# Mutating a minibinder against a Novosphingobium CHRD domain-containing protein

The target is a CHRD domain-containing protein from unclassified Novosphingobium.

Target sequence: MRKIIPTLAAAAFVLIAPHAQAKPVTLTAALTGPAETGGGDADGTGGFKAEADDETGDFCFTLWAENTTKPTMAHVHEGAAGADGKPVATLEVTGKDSDSCIAMEPELVKKIIAAPQDYYVNVHTVDFPKGAVRGQLEVK

Starting binder sequence: QREFKTLKEKTEESFEKNLKQQQEVGEIYKKAENKEEYKEPYKDFLETFKEYLELYKEFLEKQ

All structures and binding changes here come from a computational model that judges predicted interfaces, and none is measured.

## T11Y+F15L+L19N+K30F

The T11Y+F15L+L19N+K30F variant's predicted affinity is far lower than that of the starting design, which remains the running best. Originally, binder F15 rests against target M73, A74 and T90, L19 against target L91 and E92, and K30 against target C101, while T11 grazes target M73. The variant cannot be placed reliably. Shrinking F15 and making L19 polar may remove useful nonpolar surface, but no mutation is isolated.

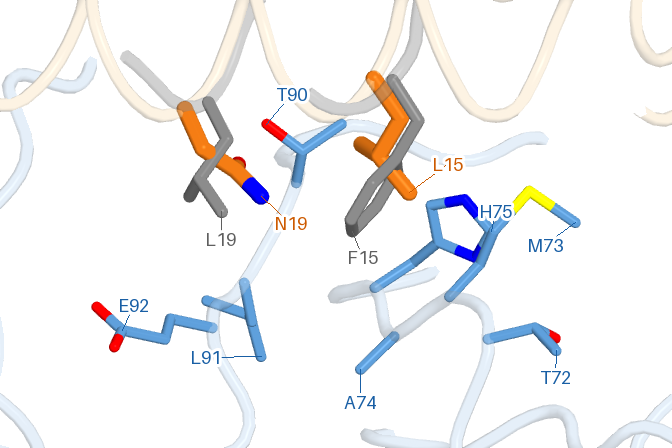
F15L and L19N are overlaid on the earlier pose, with old side chains gray, new ones orange and target residues, including M73, T90 and L91, blue. In every panel, a dashed line is a polar contact in that particular model; the text goes by what most predictions agree on, which may be fewer bonds.

## F15Y+F59L

After F15Y+F59L, the binder is predicted to bind far more loosely. Binder Y15 still meets target M73 and T90 and adds hydrogen bonds to the target backbone at A74 and L91. Binder F59 covers target M73 and P129, whereas L59 only brushes M73. The new bonds may not repay the lost packing, or burying the hydroxyl may itself be costly.

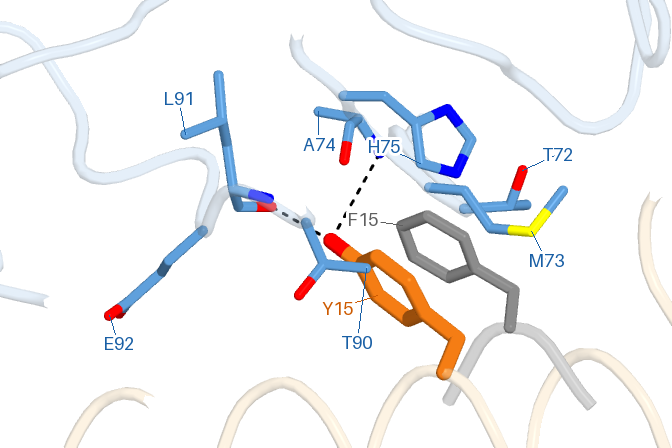
F15Y is shown beside target M73, A74, T90 and L91.

## L19Y+L60R

Where L19Y+L60R is made, modelled affinity drops steeply. Binder L19 normally touches target L91 and E92, and L60 lies along target K130. With no dependable pose for the variant, the cause is uncertain: tyrosine may be too bulky, and arginine would bring a positive charge near the target's lysine.

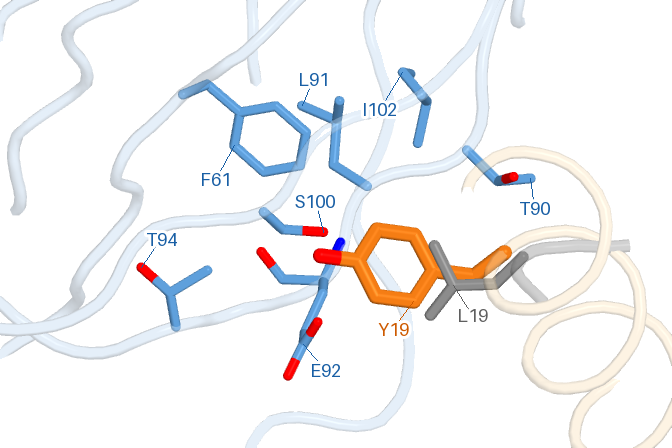
L19Y is overlaid on the earlier pose near target T90, L91 and E92.

## F15W+Y42N+L53M+Q63V

For this binder, F15W+Y42N+L53M+Q63V greatly hinders predicted binding. Besides enlarging F15, it alters binder Y42, which spans target A103, M104 and E105, binder L53 at target P87, and binder Q63 at target P129 and K130. No clear binding mode emerges. Tryptophan may crowd its site, and asparagine probably cannot cover the stretch that tyrosine does.

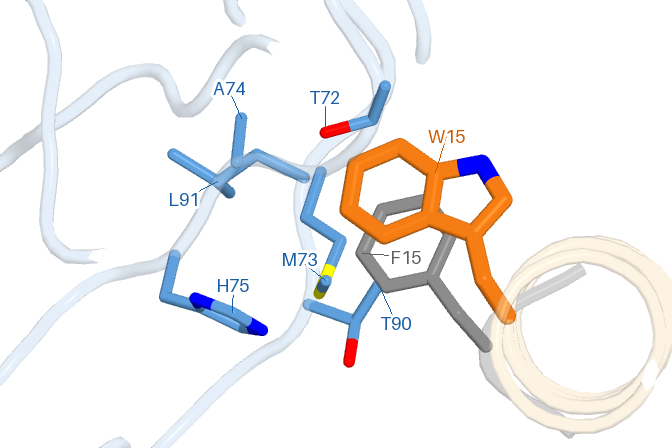
F15W is shown with target M73, A74 and T90.

## T11L+L19N

All told, the T11L+L19N variant is expected to bind much more weakly. Its placement is unresolved. Since binder T11 hardly reaches target M73 while L19 sits against target L91 and E92, the likelier cause is L19N, which puts a water-loving amide where a hydrocarbon chain packs.

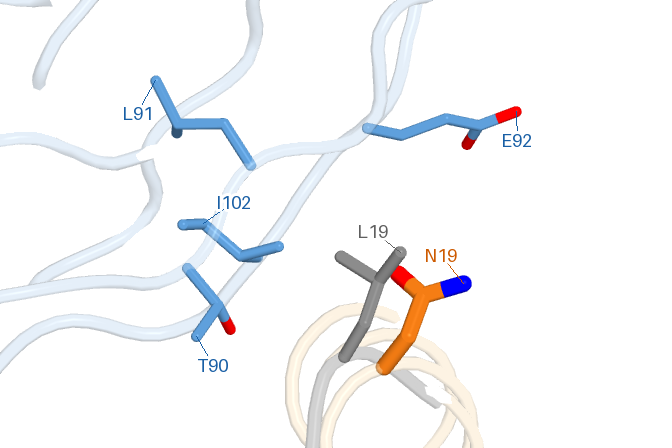
L19N is overlaid on the earlier pose beside target L91 and E92.

## Y42R+F49Y

The Y42R+F49Y variant's computed affinity, compared with that of the running best, is far lower. Binder Y42 hydrogen-bonds to the backbone of target E105, and binder F49 lies across target V88, A89 and T90. The new contacts cannot be assigned. Arginine may replace the ring's packing poorly, and a hydroxyl on F49 may lack a partner on that largely nonpolar strand.

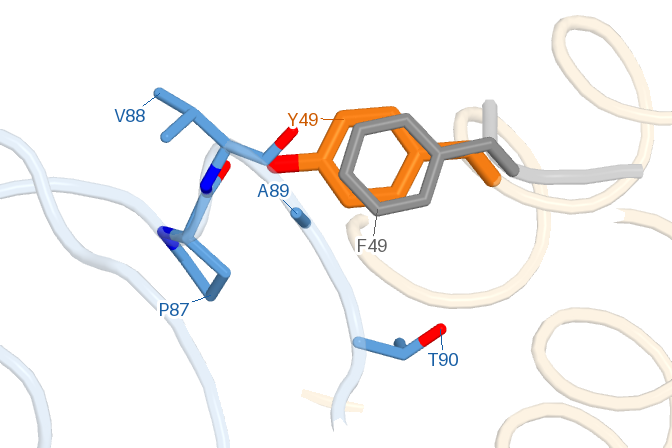
F49Y is overlaid on the earlier pose along target V88, A89 and T90.

## F49Y+Y52F

After F49Y+Y52F, the modelled binder holds on far more loosely. The pair effectively moves a hydroxyl between two rings. Binder Y52 nestles against target M73, H75 and T90 and hydrogen-bonds to H75, which a phenylalanine side chain cannot do. No trustworthy pose results, so the cost could lie with either ring or both.

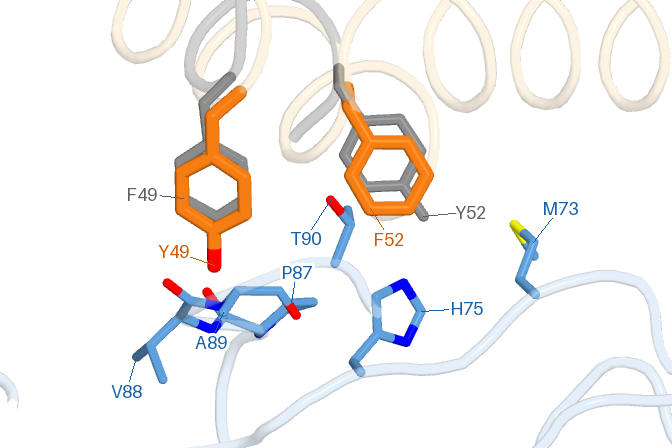
F49Y and Y52F are overlaid on the earlier pose near target H75, V88 and T90.

## F15V+N18R+L19I+Q63R

Where F15V+N18R+L19I+Q63R is made, predicted affinity falls sharply. The variant finds no settled position. Valine probably cannot fill the space of binder F15, and a long arginine may forfeit the hydrogen bond from binder N18 to target T90. Q63R also adds positive charge near target K130. The milder L19I cannot be judged in this company.

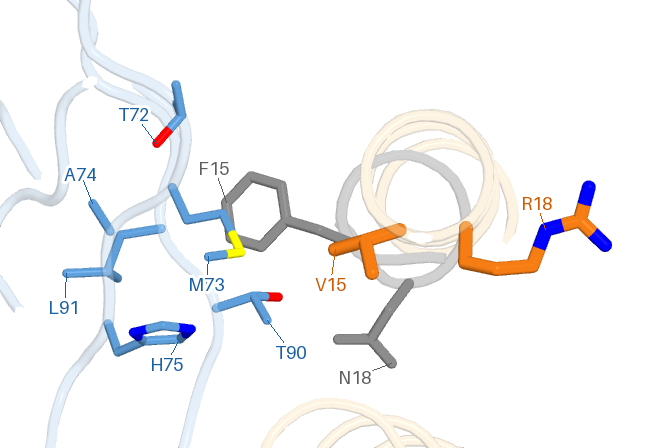
N18R and F15V are overlaid on the earlier pose by target M73, A74 and T90.

## F15Y+V25I+Y42L+Y52N

For this binder, F15Y+V25I+Y42L+Y52N severely hinders computed binding. Three aromatic contacts change together, along with binder V25, which touches target A103. The resulting geometry is uncertain. Removing the rings of binder Y42 and Y52 plausibly uncovers two separate target patches, around E105 and H75.

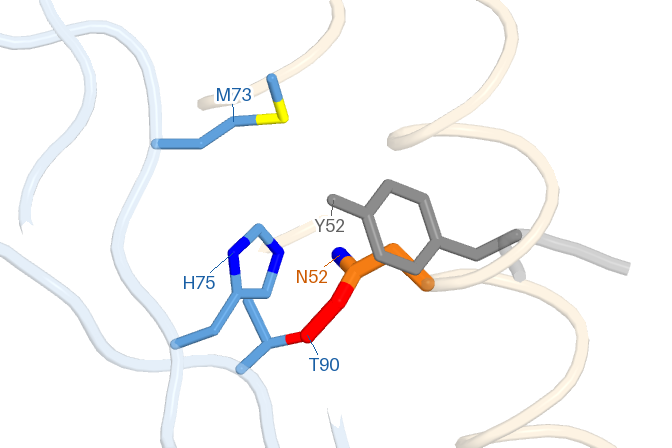
Y52N is shown with target M73, H75 and T90.

## Q23N+Y52I

All told, the Q23N+Y52I variant is predicted to bind far more weakly. Binder Q23 hydrogen-bonds to target E92 and S100, while N23, one methylene shorter, makes no lasting contact. Binder I52 touches target H75 and P87 but lacks the tyrosine's hydrogen bond and its packing against M73 and T90. The whole pose also shifts, suggesting that these polar links may help align the helices.

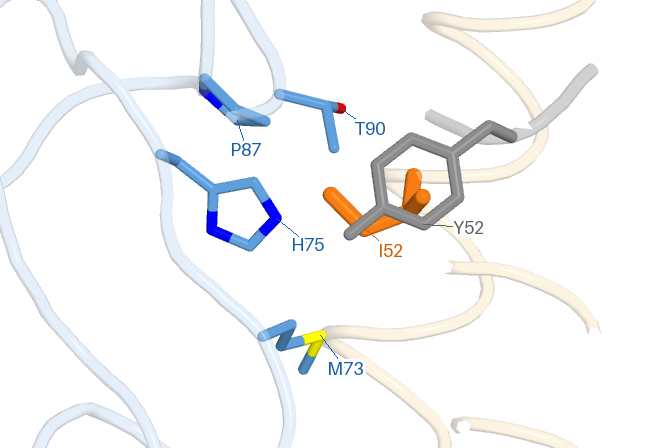
Y52I is shown among target M73, H75, P87 and T90.

## F15M+Q22R+Y29W+Q63G

The F15M+Q22R+Y29W+Q63G variant's expected affinity is far below that of the running best. Binder Q22 hydrogen-bonds to both the side chain and backbone of target T90 and leans on I102, while binder Y29 meets target T56 and D58. No credible pose replaces this arrangement. Arginine may not fit the glutamine's close setting, though the other mutations, including the loss of the F15 ring, could matter as much.

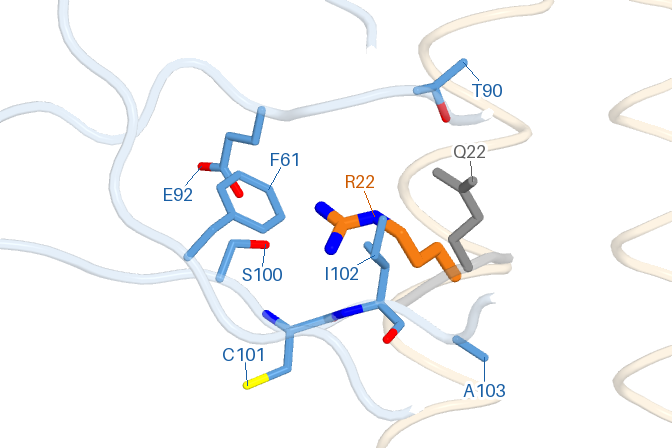
Q22R is overlaid on the earlier pose near target T90, I102 and A103.

## N18L+L19K+Y42K+F49I

After N18L+L19K+Y42K+F49I, binding is computed to be much looser. Leucine lacks the amide that binder N18 offers target T90, and two more interface rings disappear. The new lysines replace residues touching target E92 and E105, yet the variant has no reliable placement, so opposite charges apparently do not make up for the losses.

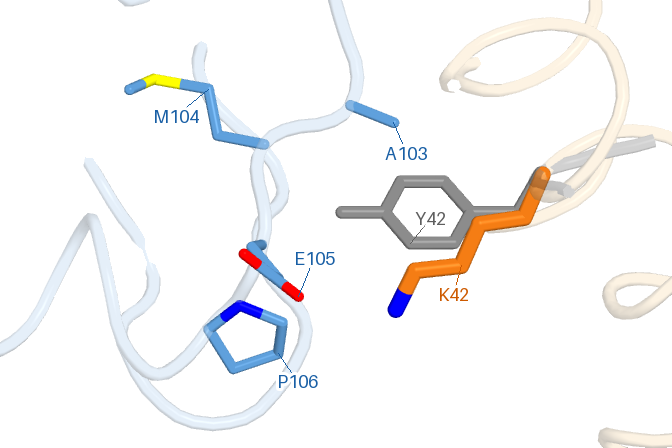
Y42K is overlaid on the earlier pose beside target A103, M104 and E105.

## Y52T+L53H+L60W+Q63V

Where Y52T+L53H+L60W+Q63V is made, modelled affinity plunges. Binder Y52 and L53 originally meet target H75 and P87 respectively, and binder L60 and Q63 both reach target K130. The new contacts are undetermined. Threonine is probably too short to stand in for Y52, and the bulk of W60 may add to the problem.

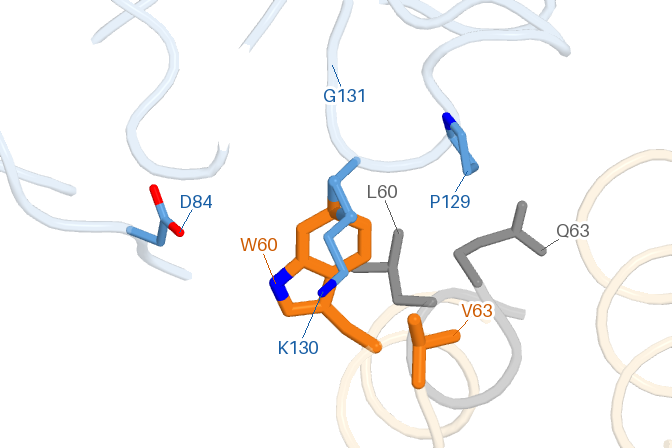
L60W and Q63V are shown near target P129 and K130.

## L19V+K30R

For this binder, L19V+K30R helps predicted binding, and the variant becomes the running best. Binder V19 stays against target E92 and trades L91 for T90. Binder K30 touches target C101, whereas R30 forms a salt bridge with target D58. Packing against target T90 also passes from binder Q22 to N18. The charge pair, the compact nonpolar valine or both may account for the gain, and both mutations carry forward.

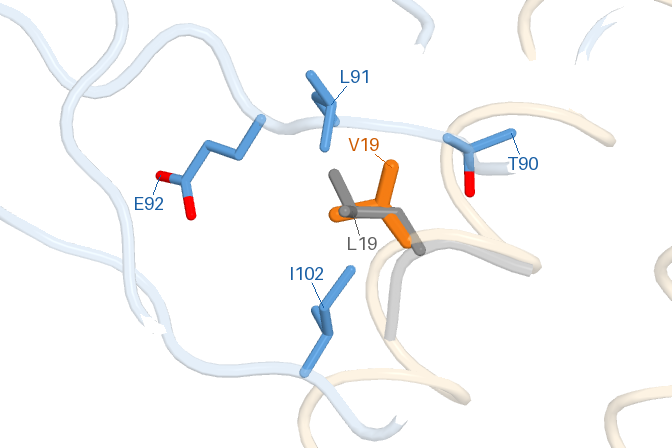
L19V is shown beside target T90, L91 and E92.

## F15L+Q23V+Y29A+Y56I

All told, the F15L+Q23V+Y29A+Y56I variant is expected to bind far more weakly than the new running best. Binder Y56 sits among target M73, H75, H77, P87 and H124, a site that seems suited to a broad ring. The variant removes that ring, those of F15 and Y29, and the Q23 amide. It yields no convincing pose, and the losses cannot be separated.

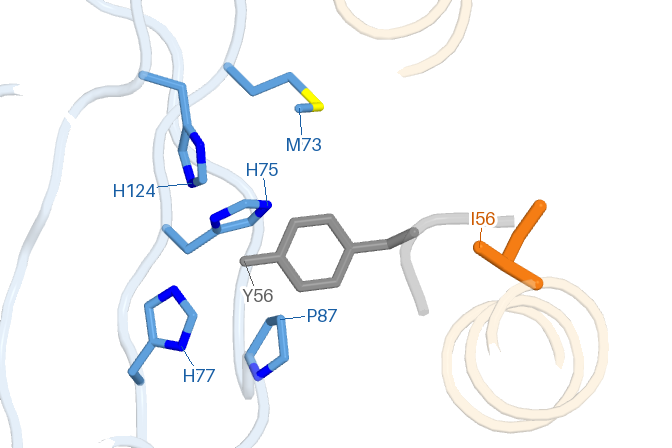
Y56I is overlaid on the earlier pose among target H75, H77, P87 and H124.

## G26K+Y38F+F49L+F59A

The G26K+Y38F+F49L+F59A variant's predicted affinity is much lower than that of the running best. Binder G26 only skims target A103, and binder Y38 has no regular target contact. The variant's pose is unclear. Smaller side chains at binder positions 49 and 59 may loosen packing at target V88 to T90 and at M73 and P129, while lysine could crowd the space glycine leaves.

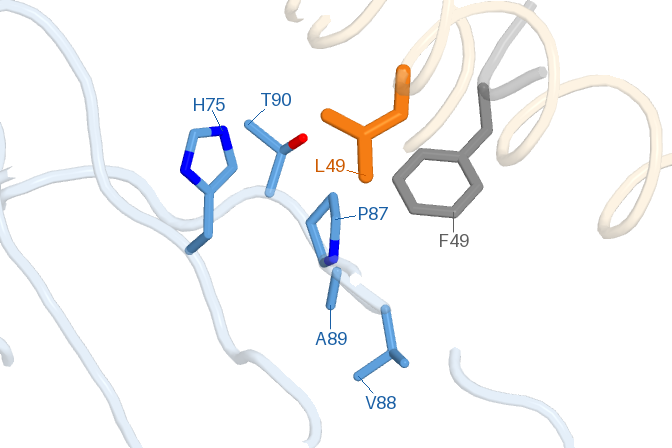
F49L is shown against target V88, A89 and T90.

## E12S+Q63H

After E12S+Q63H, the binder is predicted to bind more loosely. Binder E12 rests on target T72, but the shorter S12 keeps no stable contact. Binder H63 retains the glutamine's contact with target P129 and loses K130. Thinner packing at the interface's edge plausibly explains the decline, and neither mutation is kept.

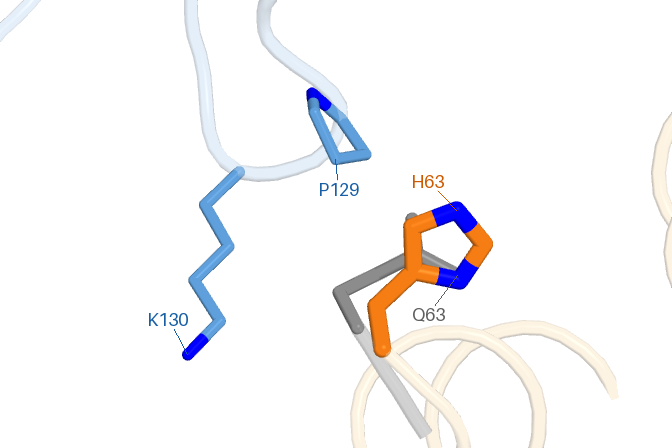
Q63H is shown with target P129 and K130.

## F4G+E12I+Y29K+K57E

Where F4G+E12I+Y29K+K57E is made, computed affinity climbs, and the variant becomes the running best. Binder Y29 by this stage only leans on target T56, whereas K29 hydrogen-bonds to that residue's backbone and forms a salt bridge with target D58. Binder R30 loses its own bridge to D58, and binder N18 its packing on target T90.

Binder I12 keeps the contact with target T72 using a nonpolar side chain, E57 newly grazes target K86, and position 4 has no persistent contact either way. K29 and I12 are plausible contributors, but neither is tested alone, and the contacts explain nothing about F4G.

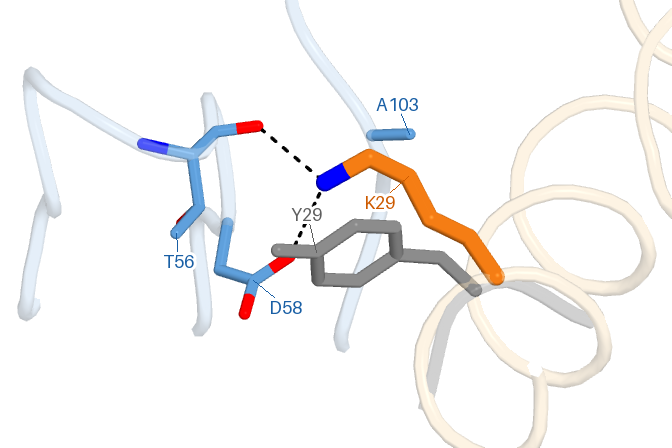
Y29K is shown with target T56, D58 and A103.

## The resulting design

The overall best carries F4G+E12I+L19V+Y29K+K30R+K57E. It is predicted to bind far better than the starting design, with a confidently modelled interface.

Final binder sequence: QREGKTLKEKTIESFEKNVKQQQEVGEIKRKAENKEEYKEPYKDFLETFKEYLELYEEFLEKQ

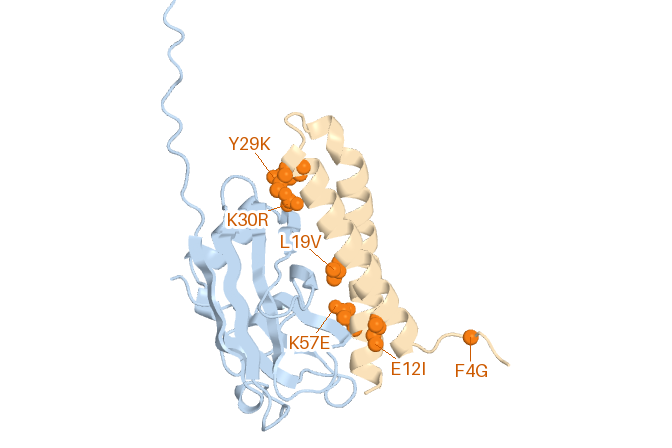
The whole final complex shows the target in pale blue, the binder in pale orange and the side chains that differ from the start as orange spheres.

## What this target wants from a binder

The predictions favor an aromatic binder face: F15 against target M73, A74 and T90, F49 along target V88 to T90, Y52 hydrogen-bonded to target H75, Y56 among the target's histidines, and F59 over target M73 and P129. Around these, they favor binder amides N18 and Q22 bonded to target T90, Q23 reaching target E92 and S100, and Y42 at target E105. Binder L53, L60 and Q63 cover target P87, K130 and P129 respectively.

The predicted gains leave those residues intact. They come with branched nonpolar side chains at binder positions 12 and 19, specifically isoleucine and valine, and a positive charge at 29 or 30 that can reach target D58.

The predictions disfavor variants that resize the central rings or add or remove their hydroxyls, put a polar or bulky residue at binder position 19, or shorten positions 12 and 23 until contact is lost. Every variant combines mutations, so these preferences at single positions remain inferences.